Editing a minibinder against a Caulobacter toxin

The starting design is a 63-residue minibinder that lays its third helix against a toxin from Caulobacter, with a smaller foothold where its first helix begins.

Target sequence: MSHYELTPLARFDMREIWTYTVRQWGRRVADGYIRDLSTTLEKIAREPYVGVAAEWIEEDCRKYVFRSHVIFYTPMKEGVVVARILHQQMDAPSRLG

Starting design: MSFEGMSSSEVEEIIKKAIGLDPEEVLELIEKIAKANAKNERQARILLKLFIEQYLDYKKKLQ

Along helix 3, binder I46, L47, L50 and F51 cover a patch formed by target L9, I57, F72 and R84. Beside them, binder R42 and R45 pair with the acidic target residues D60 and E58. At the smaller foothold, binder S7, S8 and S9 meet the target helix carrying F12, D13 and E16.

Nothing here has been measured: the structures and all effects on binding are model predictions. Each design makes one edit to the incumbent, the best design so far, and edits always refer to binder residues.

With I46R, in helix 3, predicted affinity decreases sharply. The isoleucine rests against target I57 and E58, whereas the arginine variant cannot be placed on the target with confidence. A long, charged side chain probably suits this partly nonpolar spot poorly, even with an acid nearby.

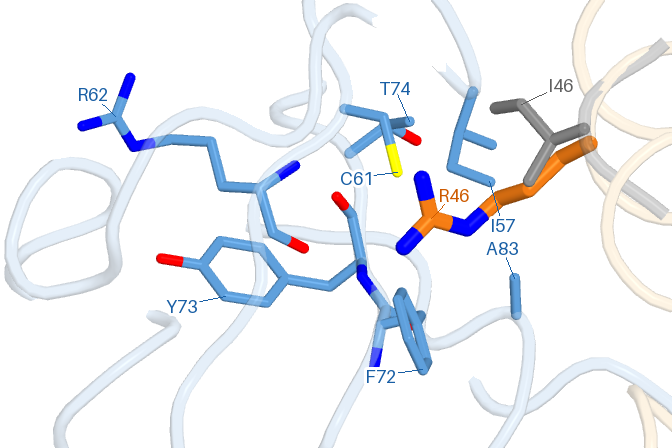
I46R overlaid on the earlier pose near target I57, F72, T74 and A83, with the old side chain gray, the new one orange and target residues blue. Each close-up shows one of several predicted models, with close polar atoms joined by dashes; only those that persist from model to model count as bonds in the text.

R42Y, earlier in the same helix, ranks about level with the incumbent and is not kept. Tyrosine still lies against target E58 and D60 and adds T74, but the salt bridge to D60 is gone, as is the one from binder K39 to target E5. The new packing may roughly offset the lost charge pairing.

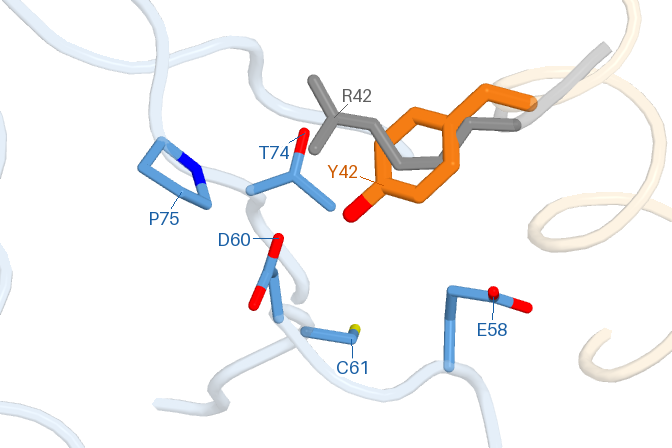
R42Y with target E58, D60 and T74.

The design carrying S8K, in helix 1, ranks lower. Serine hydrogen bonds to the backbone of target L9 and D13 and to the D13 side chain; with lysine, no reliable binding arrangement emerges. Lysine could in principle pair with aspartate, but this close approach seems to need a small hydroxyl-bearing residue.

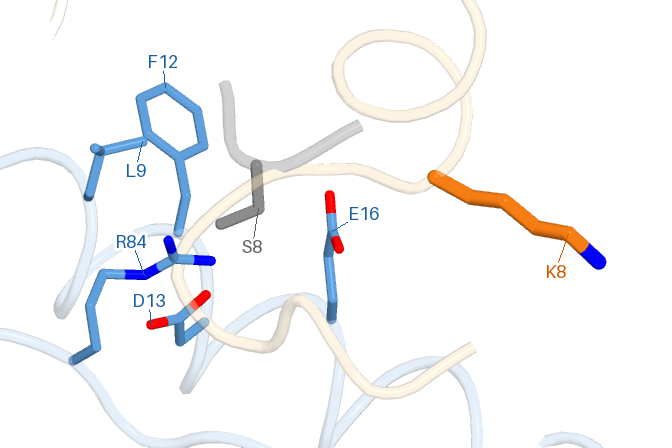
S8K overlaid on the earlier pose, with target L9, F12, D13 and E16.

E53N, in helix 3, probably decreases predicted affinity. Glutamate makes a hydrogen bond with target W56, while the shorter asparagine only leans on that tryptophan. The edit appears to give up a polar interaction without reaching any new partner.

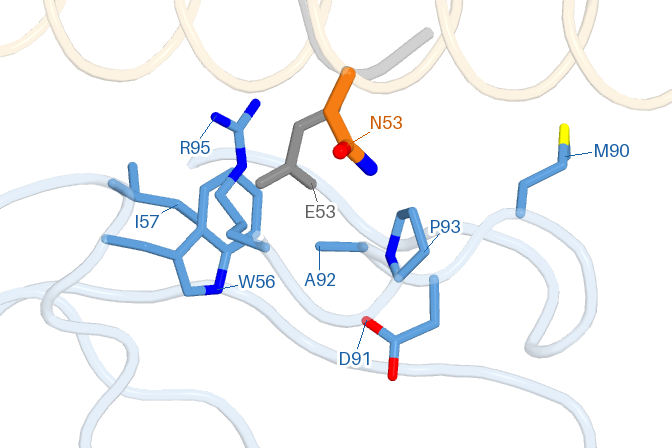
E53N with target W56, I57, M90 and D91.

R45L ranks far lower than the incumbent. This helix 3 arginine forms a salt bridge with target E58, and the leucine version has no dependable pose. Leucine cannot complement the carboxylate, which suggests that the charge pair helps position the helix against the target loop.

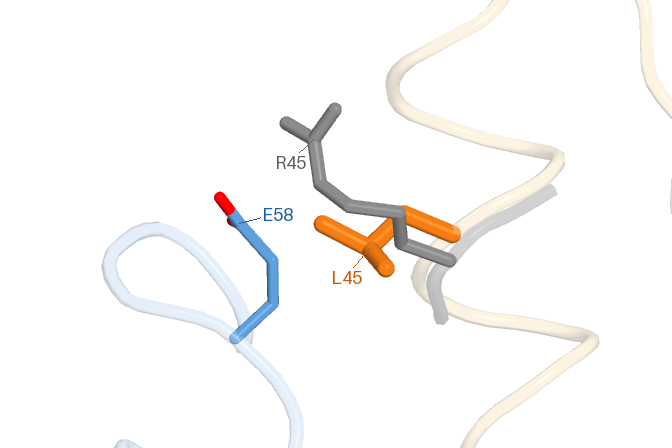
R45L with target E58.

L50M brings a large decrease in predicted affinity. The leucine sits at the heart of the helix 3 interface, among target I57, F72 and R84, and with methionine the placement of the binder becomes uncertain. Both residues are hydrophobic, so the branched shape of leucine is likely what matters.

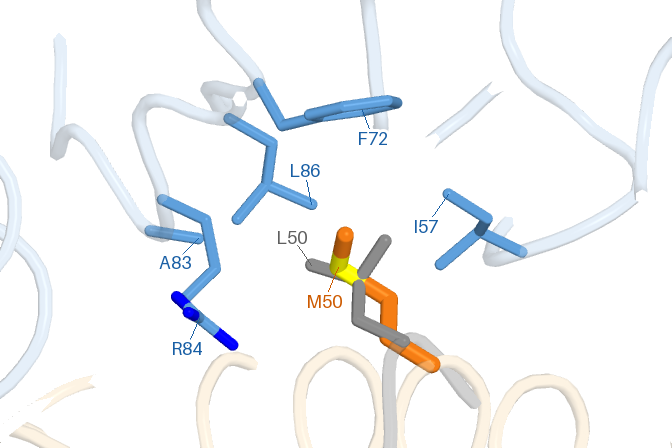
L50M with target I57, F72, R84 and L86.

R42K ranks higher and becomes the incumbent. Lysine keeps the salt bridge to target D60 and the contact with E58, while exchanging packing against D60 for packing against T74, on a target strand. Tyrosine also reaches T74, but without a charge, so the advantage of lysine plausibly lies in having both.

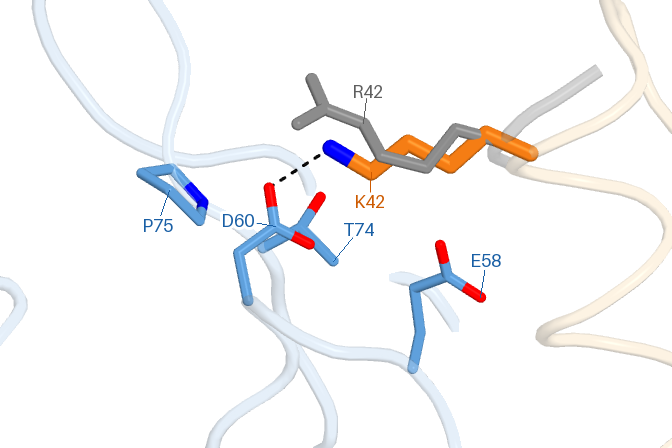
R42K with target E58, D60, T74 and P75.

Added to the K42 incumbent, L50F ranks far lower. Where leucine fits among target I57, F72 and R84, phenylalanine yields no convincing complex. Taken with the methionine result, this points to a site selective for shape, which accepts neither a flexible chain nor a broad ring.

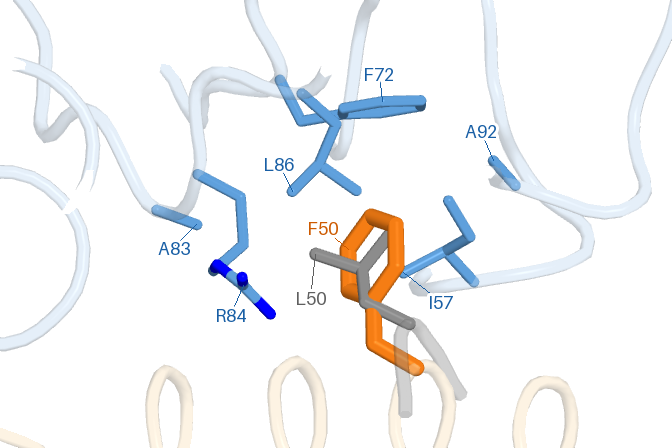
L50F with target I57, F72, A83 and R84.

E12N, in helix 1, leaves predicted affinity essentially unchanged, and the incumbent stays. Neither glutamate nor asparagine makes a lasting contact with the target here, so removing the negative charge presumably has little to act on.

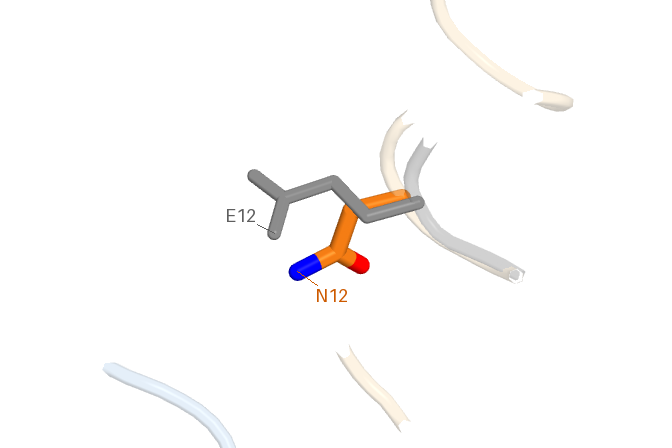
E12N, with no target residue close enough to be drawn.

Predicted affinity decreases steeply with L47F. This helix 3 leucine lies against target L9 and R84, where a target helix meets a strand. The model cannot settle on a pose for the phenylalanine variant, perhaps because the rigid ring is too bulky to let the neighboring binder residues seat properly.

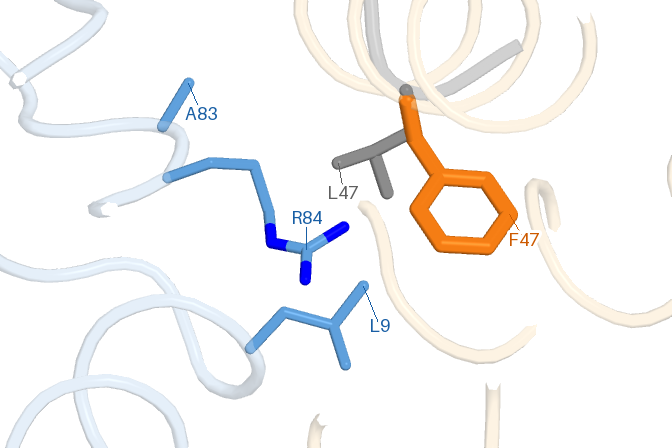
L47F with target L9, A83 and R84.

F51W, a helical turn further on, ranks much lower. Phenylalanine makes a nonpolar contact with target L9, and tryptophan leaves the binding mode in doubt. The edit preserves aromatic character, so the larger indole, or its polar NH, is the likely difficulty.

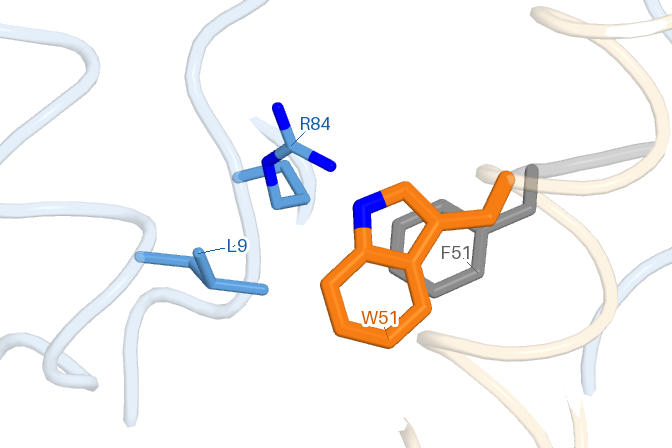
F51W with target L9 and R84.

E53M increases predicted affinity and is carried forward with K42. The hydrogen bond to target W56 gives way to packing against W56, F72 and M90, and binder Q54 and D57 now also touch target M90. These surroundings are largely nonpolar. Methionine seems long and hydrophobic enough to repay the lost bond, whereas asparagine reaches only W56.

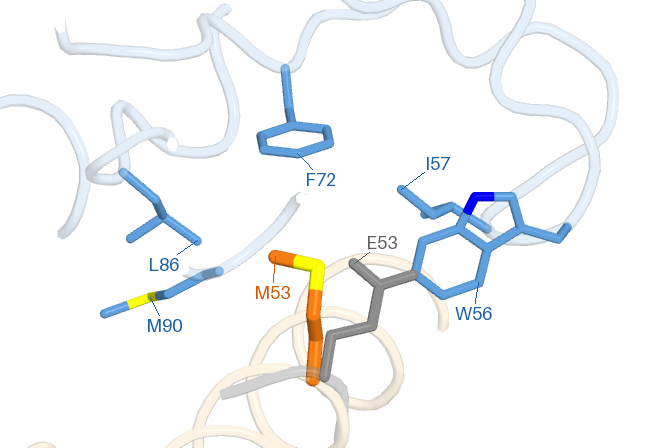
E53M with target W56, F72, L86 and M90.

The I46S design ranks far lower. Serine offers little of the hydrocarbon surface that isoleucine presents to target I57 and E58, and no trustworthy pose results. Since a small polar residue and a large charged one both fare badly, the position appears to need nonpolar bulk.

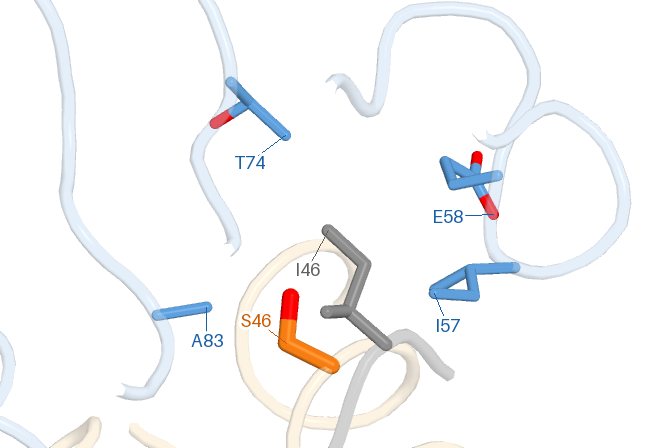
I46S overlaid on the earlier pose, with target I57, E58, T74 and A83.

With K49Q, in helix 3, predicted affinity decreases. Lysine runs along target I57 and hydrogen bonds to the backbone of W56 and I57. Glutamine keeps the packing but loses those bonds, possibly because it is too short to reach the loop's carbonyls. A new contact between binder K42 and target D60 does not make up the difference.

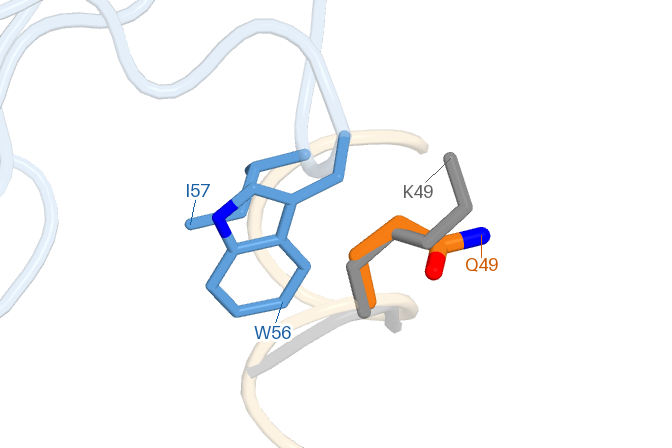
K49Q with target W56 and I57.

D57Y, toward the end of helix 3, ranks higher and joins K42 and M53 in the incumbent. Aspartate touches only target M90, while tyrosine spreads over both Q89 and M90, although binder Q54 loses its own contact with M90. An aromatic ring is probably a better neighbor for methionine than a carboxylate is.

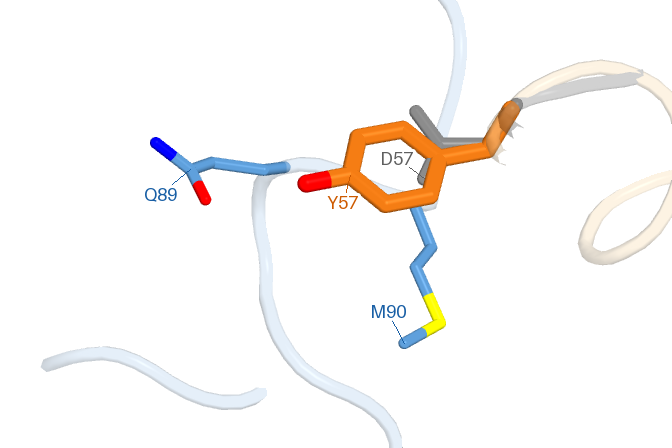
D57Y with target Q89 and M90.

S7Y, in the loop before helix 1, ranks lower. Serine lies against target F12, and tyrosine keeps that contact while also reaching target R15. The contacts do not explain the decline, but they do show that touching more of the target need not improve a design.

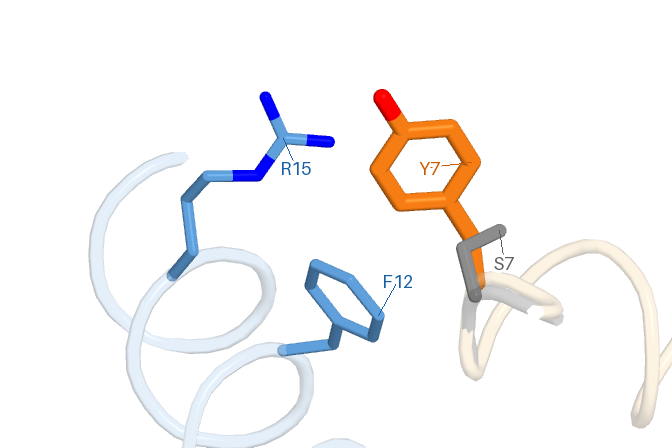
S7Y with target F12 and R15.

E12N, now made on the incumbent with K42, M53 and Y57, ranks about the same and is not kept. Glutamate has no lasting target contact, and asparagine only grazes target E16 and R84. Binder S8 gains packing against target D13, and binder Q54 against target M90, with no clear benefit.

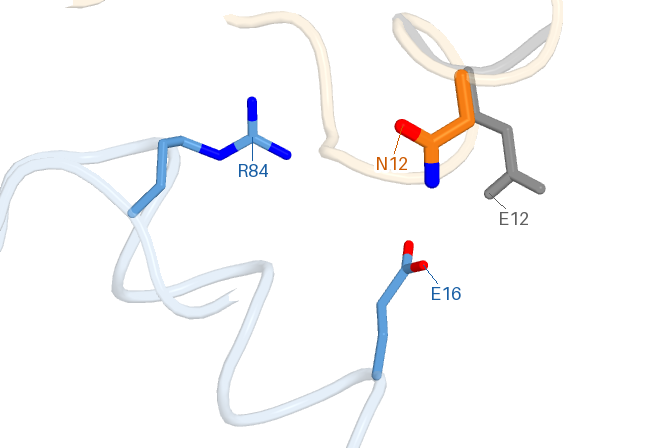
E12N with target E16 and R84.

K39Y, in the loop before helix 3, makes no clear difference to predicted affinity, so the incumbent stands. The lysine's salt bridge to target E5 is replaced by tyrosine resting on target P8. Aromatic rings often pack well against proline, and the two interactions may be of similar worth.

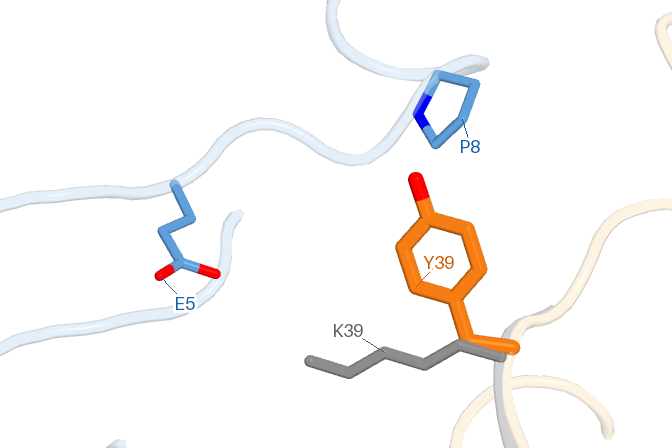
K39Y with target E5 and P8.

The best design overall is R42K/E53M/D57Y. It ranks far higher than the starting design, and its interface is predicted with confidence.

Final design: MSFEGMSSSEVEEIIKKAIGLDPEEVLELIEKIAKANAKNEKQARILLKLFIMQYLYYKKKLQ

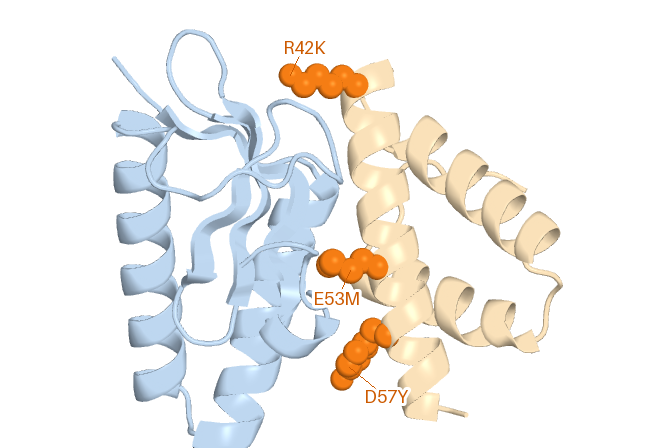
The whole final complex, with the target pale blue, the binder pale orange and the side chains of R42K/E53M/D57Y as orange spheres.

Against this target, the predictions favor a helix with a closely fitted hydrophobic center: binder I46 against target I57 and E58, L47 against L9 and R84, L50 against F72 and R84, and F51 against L9. Branched aliphatic residues suit the first three positions, and phenylalanine the fourth. Every replacement tried there ranks far lower, even those that stay hydrophobic. The room for improvement lies further along the helix, where methionine at 53 and tyrosine at 57 cover the target surface around W56, F72, Q89 and M90 better than acidic residues do.

Around this center, the predictions favor positive side chains facing the target loop from W56 to D60: lysine at binder 42 for target D60, arginine at 45 for E58, and lysine at 49 for the loop backbone. Serine is preferred to the larger residues tried at binder 7 and 8, while positions 12 and 39 tolerate the edits made. The changes to avoid are polar or bulkier residues in the hydrophobic center, loss of the positive side chains at 45 and 49, and added bulk where helix 1 begins.